Target, D,D-heptose 1,7-bisphosphate phosphatase: MYKAFFLDRDGVINVDKSYVYKIEDFEFIDGVFATLKYIQSKGYKLFIITNQSGIGRGYYTIENFLELTSWMKAEFEKNEIKIEEVQYCPHAPEENCNCRKPKTGMIDNILKNYEIDLENSWFVGDKDSDIKCANSANIKNTVQVKSGQKFDENKSNAKYVLENIIELKKLV

Starting minibinder: QRYRLSEAERRELRDEFRRVMERKWRDFRRRNGRRDGPRRLRTRFENLLELMVRSGQFKSLEEALEVLRRVQERFVRRL

Backbone model:
Amino acid sequence: MYKAFFLDRDGVINVDKSYVYKIEDFEFIDGVFATLKYIQSKGYKLFIITNQSGIGRGYYTIENFLELTSWMKAEFEKNEIKIEEVQYCPHAPEENCNCRKPKTGMIDNILKNYEIDLENSWFVGDKDSDIKCANSANIKNTVQVKSGQKFDENKSNAKYVLENIIELKKLV
Amino acid sequence: QRYRLSEAERRELRDEFRRVMERKWRDFRRRNGRRDGPRRLRTRFENLLELMVRSGQFKSLEEALEVLRRVQERFVRRL
């Protein structure tokens, strides 16, 4: 059974610029490589769980997303960081799919192929919907970061509220 | 509404992806030699394969194959 980090992309891994789909617009958050390398060295598998409604809204294509994500994974691999799997939801909110966070379909897909110790696993996101998704999936250690979309810190249901992903070194 | 391919459909997508990309890989190697460039391109192809097969947000195998065709065309333009 593996312990894992489930990570949102925008606002957690990369600077949130709304509908980032081009490599030249993708800016890694400062310190993310060192932080993920540290987390991996502690025995965690890394997964990315991302809503990509820009595809369903027609703002960019599935091909755009696949290309960017393939490049992003290769950049992590250059730094000896393995992203085990990237799950994405391409749907606009009105499509009522089962994969868009806060629904758990993307996590459920990972759990079909990996035996995960959810009690000792983490979910890191920036939105309330990320935390709701993690709680619904029974992921014990929930983190909401301030480095993405604004949220009311006093109403957060996350176990931890951090400025950004770098602060995880204090907890892990 | 189904948003995930079956295991059999994922296997078929994997096989078709490999056939297409192995042809592109051979052509690239023939034109450009064998080292550094090919390895980076192979890594990107393998990451694409994982994304399409494992993440499976397609309504049907037909939709997935159409996406594969468009992805292949984009990579050709980069070669």

Every structure described here, and every gain or loss in binding, is a computational estimate and not a measurement.

## Candidate 1

Does S55P/R74N damage the interface relative to the baseline, the best design so far (here, the starting binder)?

Prediction: Yes, binding likely suffers. In the baseline, binder Ser55 in helix 2 hydrogen-bonds to the backbone of target Val86 and touches Tyr88, while binder Arg74 in helix 3 forms a salt bridge with target Glu67. The candidate cannot be placed reliably. Proline may distort the helix as well as removing the hydroxyl, but the two changes cannot be separated.

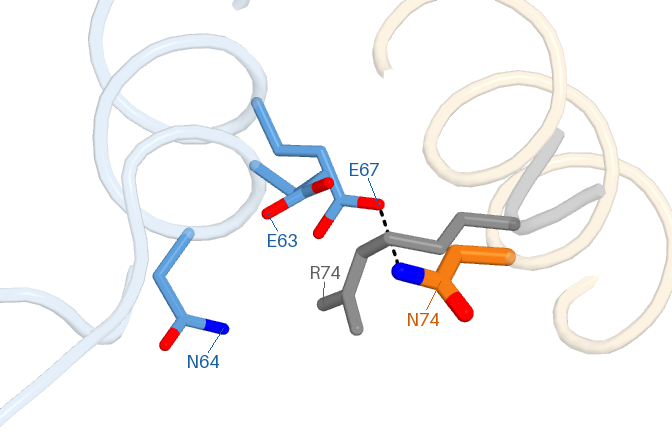
R74N near target Glu63 and Glu67, with the old side chain gray, the new one orange and target residues blue. These views use one predicted model apiece and draw its polar contacts as dashes; some don't hold up in repeat predictions, and the text doesn't count them.

## Candidate 2

What does Q1E/L51I do to binding?

Prediction: It enhances binding, and the candidate becomes the baseline. Binder position 1 makes no lasting contact either way. In helix 2, binder Ile51 keeps leucine's contacts with target Leu66 and Thr69 and exchanges Ser70 and Val86 for Lys73 and Tyr88. Its branching close to the backbone may fit this partly nonpolar patch better, although the change is not tested alone.

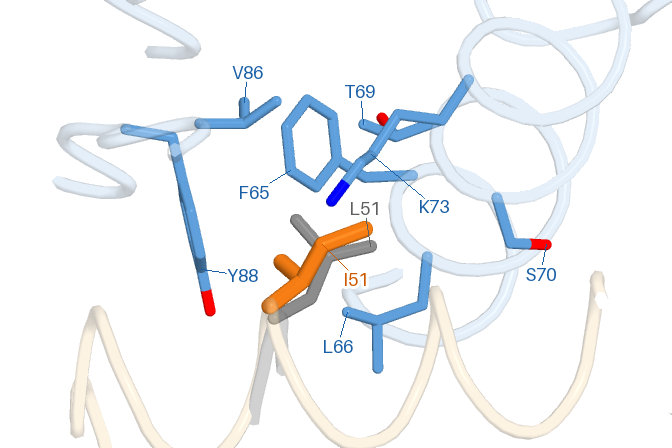
L51I among target Leu66, Thr69, Lys73 and Tyr88.

## Candidate 3

After I51V/Q57E, does binding go down?

Prediction: Yes, it goes down. Binder Val51, one carbon shorter than isoleucine, still reaches target Leu66 and Tyr88 but loses Thr69 and Lys73, suggesting an underfilled patch. In the binder's loop, Glu57 hydrogen-bonds to target His91, giving up glutamine's bond to the Tyr88 backbone and its contact with Pro90. Either loss could matter.

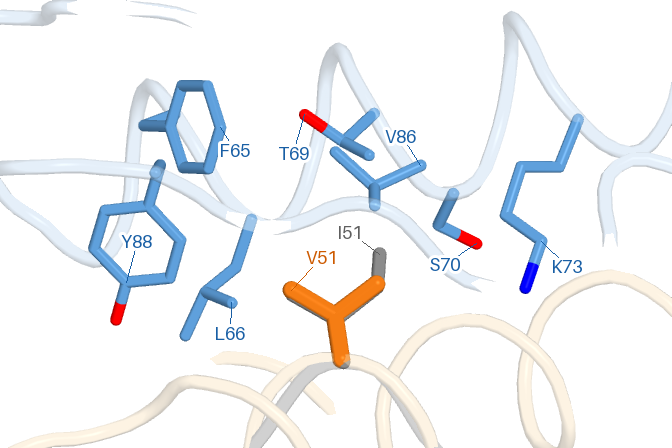
I51V beside target Leu66, Thr69, Lys73 and Tyr88.

## Candidate 4

Does E50Q/R54F reduce binding to the target?

Prediction: Yes, it reduces it sharply, and no dependable complex emerges. Binder Glu50 has no persistent contact in the baseline, whereas binder Arg54, also in helix 2, forms a salt bridge with target Glu85 and a backbone hydrogen bond to Gln87. A bulky aromatic ring may suit that polar strand poorly, though losing the charge at binder position 50 could also contribute.

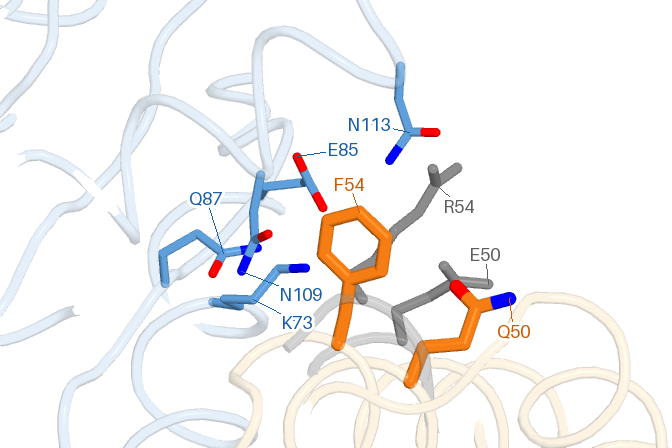
R54F and E50Q laid onto the baseline's pose, near target Lys73, Glu85 and Gln87.

## Candidate 5

Were the binder to carry R4T/E50A, how would it fare against the baseline?

Prediction: Likely far worse. Binder Arg4, in the N-terminal loop, rests against target Asn109 and hydrogen-bonds to it, and threonine may be too short to do the same. The candidate's placement is too uncertain to check this, or to rule out a role for binder Ala50.

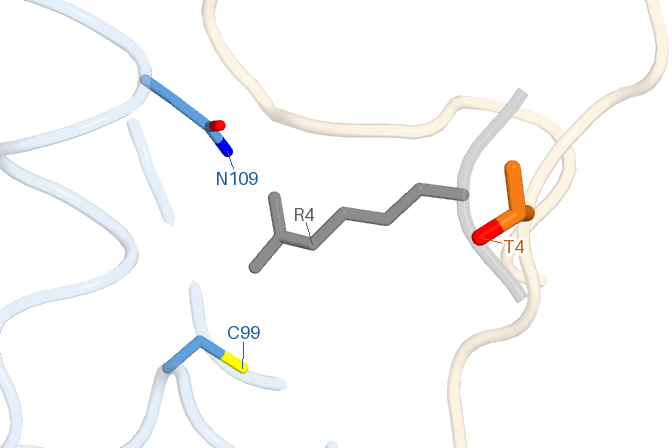
R4T laid onto the baseline's pose, near target Cys99 and Asn109.

## Candidate 6

True or false: R40K/N47Q and the baseline bind about equally?

Prediction: False; the candidate binds worse. Binder Asn47 in helix 2 hydrogen-bonds to target Glu77 and the backbone of Ser70. The longer Gln47 keeps the Glu77 bond but trades the backbone bond for one to target Lys73, perhaps a poorer anchor. Binder Lys40 loses arginine's packing against target Lys78 while its positive charge stays close to that lysine.

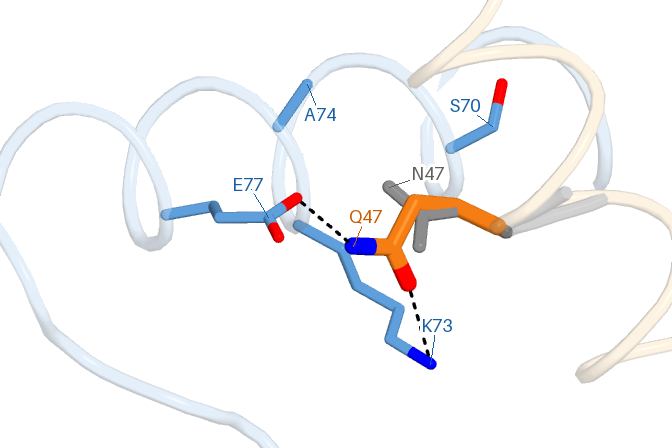
N47Q beside target Ser70, Lys73 and Glu77.

## Candidate 7

Does E1M/N47A/S55V damage the interface?

Prediction: Yes, binding likely suffers badly, and the model finds no trustworthy arrangement. Binder Glu1 has no lasting contact to lose, but Ala47 cannot make asparagine's side-chain hydrogen bonds to target Ser70 and Glu77. Binder Val55 also replaces a small polar residue beside target Tyr88 with a branched nonpolar one. Either interface change is a plausible cause.

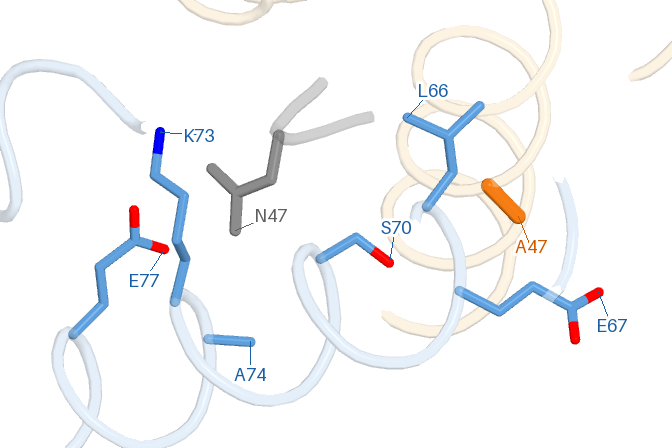
N47A laid onto the baseline's pose, near target Ser70, Lys73 and Glu77.

## Candidate 8

Explain what N47W/E50W does to binding.

Prediction: It impairs binding severely, leaving the binder's position unresolved. Binder Asn47 lies close against target Ser70 and Lys73, where tryptophan probably lacks room and cannot reproduce the amide's bonds. Binder Trp50 adds more bulk one helical turn away. Every change so far at binder position 50 accompanies a large predicted drop, but never on its own.

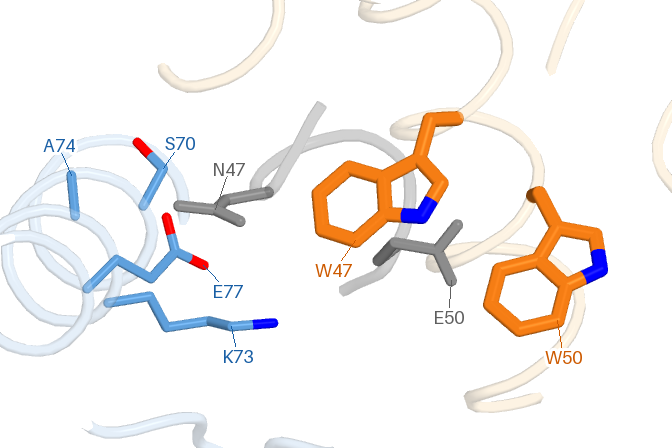
N47W and E50W laid onto the baseline's pose, near target Ser70, Lys73 and Glu77.

## Candidate 9

With R44N/M52I in place, does binding fall?

Prediction: Yes, it falls. Binder Arg44 in helix 2 lies against target Trp71, whereas the shorter Asn44 only grazes Ser70, Trp71 and Ala74. This suggests that the site rewards a side chain large enough to cover it. Binder Ile52 keeps methionine's contact with target Leu66, but neighboring binder Ile51 loses target Tyr88, so both changes may play a part.

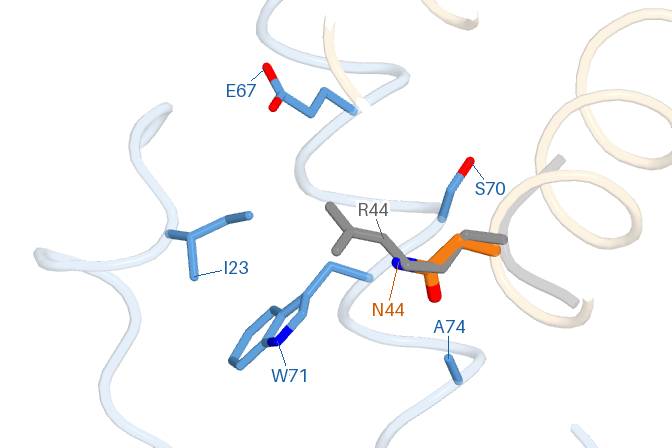
R44N near target Ser70, Trp71 and Ala74.

## Candidate 10

Does I51N/F75K reduce binding to the target?

Prediction: Yes, greatly, and the candidate has no reliable binding position. Binder Asn51 puts a polar amide where isoleucine meets target Leu66, Thr69, Lys73 and Tyr88, probably sacrificing nonpolar packing. Binder Phe75 in helix 3 only brushes target Ser70, but replacing it with charged lysine might also disturb the binder's fold.

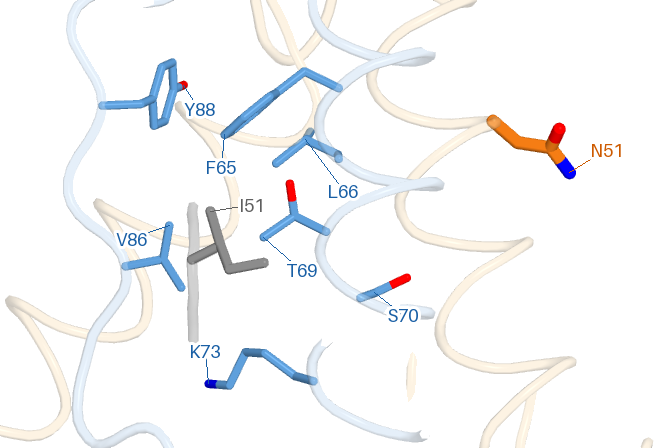
I51N laid onto the baseline's pose, among target Leu66, Thr69, Lys73 and Tyr88.

## Candidate 11

How would a binder carrying G37A/R54T compare with the baseline?

Prediction: Likely better, and it becomes the new baseline. Binder Thr54 gives up the salt bridge with target Glu85, yet still touches that residue and keeps the backbone hydrogen bond to Gln87. The bridge thus appears dispensable. Binder position 37, in a loop, makes no regular target contact as glycine or alanine. The contacts do not explain the gain.

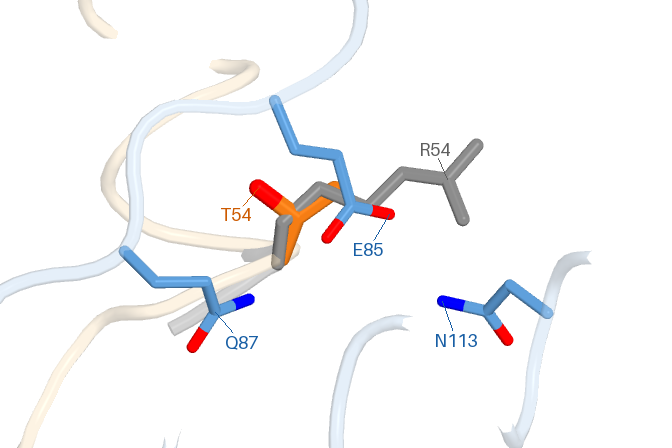
R54T beside target Glu85 and Gln87.

## Candidate 12

True or false: R44Y/V67I and the baseline bind about equally?

Prediction: False; the candidate binds better, and both changes carry forward. Binder Tyr44 keeps the contact with target Trp71 and adds Ala74, plausibly because a broad ring covers this nonpolar surface well. In helix 3, binder Ile67 meets target Ile62 and Glu63, as valine does. Binder Val71 and Phe75 also gain packing against target Glu67 and Ser70 respectively, although binder Asn47 loses its bond to target Glu77. Neither change can take sole credit.

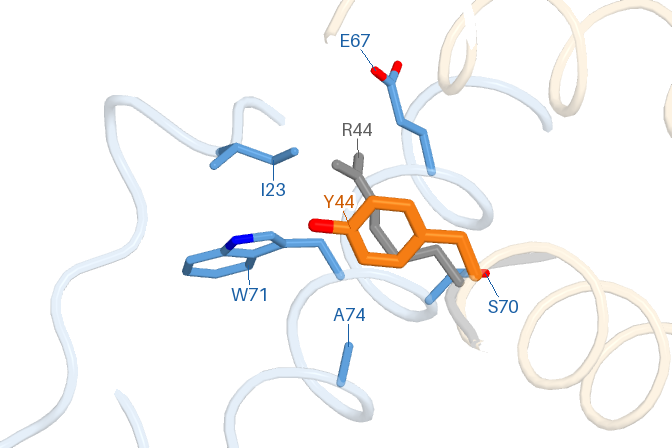
R44Y beside target Trp71 and Ala74.

## Candidate 13

Does N47D/R74K damage the interface?

Prediction: Yes, binding likely suffers heavily. Binder Asp47 gains a salt bridge with target Lys73, but it cannot donate asparagine's hydrogen bond to the Ser70 backbone, and its negative charge sits near target Glu77. Binder Tyr44 also loses target Trp71 and Ala74. Binder Lys74 keeps the salt bridge with target Glu67 while losing contact with Glu63. The disruption around binder position 47 seems the likelier cause.

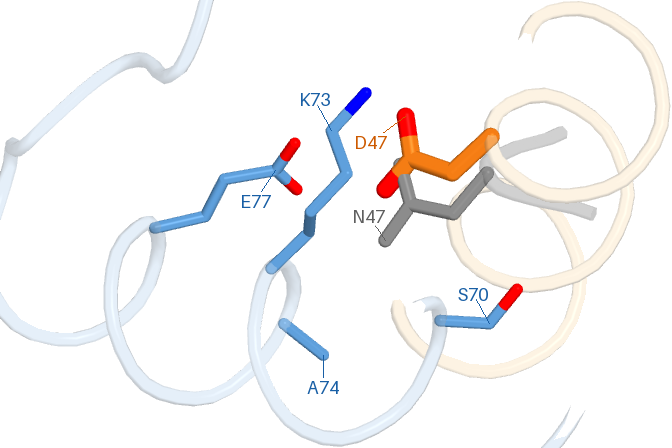
N47D beside target Ser70, Lys73 and Glu77.

## Candidate 14

What effect does R4E/I67M have on binding?

Prediction: It impairs binding greatly. Binder Glu4 reverses arginine's charge and keeps only a glancing contact with target Asn109. Binder Met67 retains target Ile62 and Glu63 and adds Leu66, so extra contact does not guarantee a better prediction. Losing Arg4 may be responsible, as with R4T/E50A, but methionine's flexibility could also carry a cost.

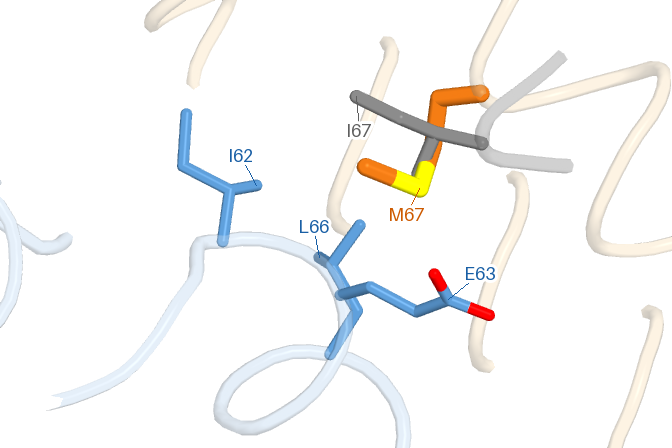
I67M near target Ile62, Glu63 and Leu66.

## Candidate 15

After G56D/V71H, does binding go down?

Prediction: Yes, it goes far down. Binder Gly56, in a loop, skims target Tyr88, while Asp56 hydrogen-bonds to target Asn109 instead. In helix 3, binder His71 keeps valine's contact with target Glu63 but loses Glu67. Binder Ile51 also loses target Tyr88, and binder Ser55 its bond to target Gln87. The larger side chains may shift the binder out of a close fit.

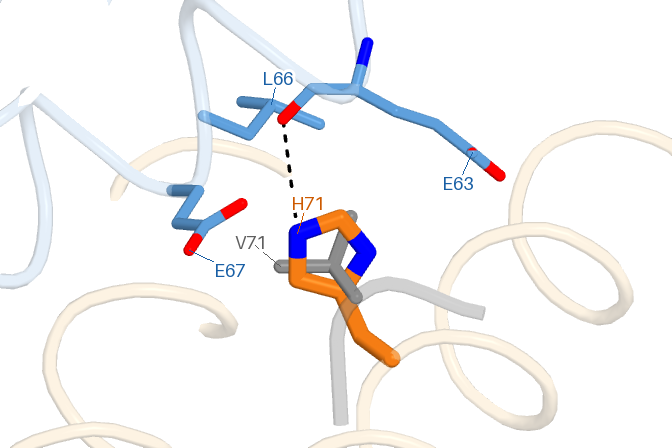
V71H near target Glu63, Leu66 and Glu67.

## Candidate 16

Does R10K/R74M/R78M reduce binding to the target?

Prediction: No, it increases it, and the candidate becomes the baseline. Binder position 10 in helix 1 has no sustained target contact before or after. In helix 3, binder Arg74 and Arg78 both give up salt bridges with target Glu67. Binder Met74 still lies against Glu67 but leaves Glu63, and Met78 only brushes target Ile23 and Glu67. Exposed salt bridges may contribute little because they compete with water, but the contacts do not account for the gain.

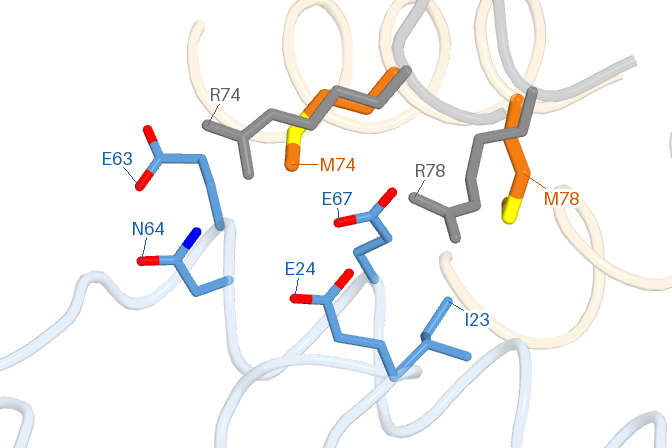
R74M and R78M near target Ile23, Glu63 and Glu67.

## What the predictions favor

The best design overall is Candidate 16, which is predicted to bind far better than the starting binder and has a confidently modelled interface. It carries Q1E/R10K/G37A/R44Y/L51I/R54T/V67I/R74M/R78M.

Final sequence: ERYRLSEAEKRELRDEFRRVMERKWRDFRRRNGRRDAPRRLRTYFENLLEIMVTSGQFKSLEEALEILRRVQEMFVRML

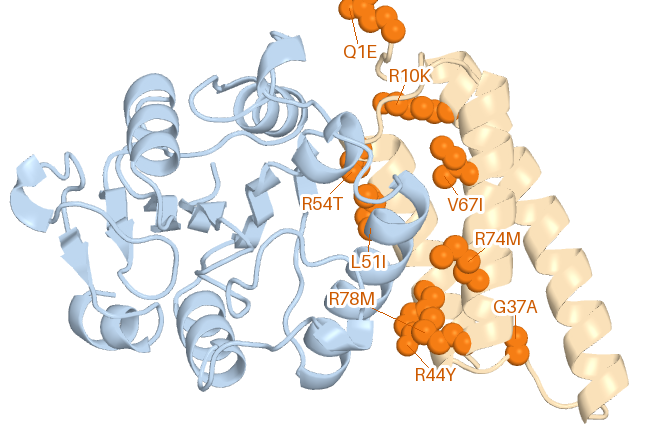
The final complex, with the target pale blue, the binder pale orange and side chains that differ from the start as orange spheres.

Binder helix 2 carries much of the modelled interface. The predictions favor a broad ring at position 44 against target Trp71 and Ala74, asparagine at 47 to bond with the target Ser70 backbone, and isoleucine at 51 against target Leu66, Thr69, Lys73 and Tyr88. Small polar residues, binder Thr54 and Ser55, suit the target strand from Glu85 to Tyr88.

In binder helix 3, they favor branched nonpolar residues at 67 and 71 against the target helix from Ile62 to Glu67. Methionines serve at binder positions 74 and 78, while binder Arg70 keeps its salt bridge with target Glu63. They also favor retaining binder Arg4 beside target Asn109 and, less clearly, binder Glu50 and Gly56.

The predictions argue against replacing binder Asn47, putting a smaller or polar residue at 51, shortening 44, or introducing phenylalanine at 54, proline or valine at 55, or histidine at 71. They give little reason to preserve salt bridges with target Glu67 or Glu85. Because every candidate combines changes, each preference for a single position remains an inference.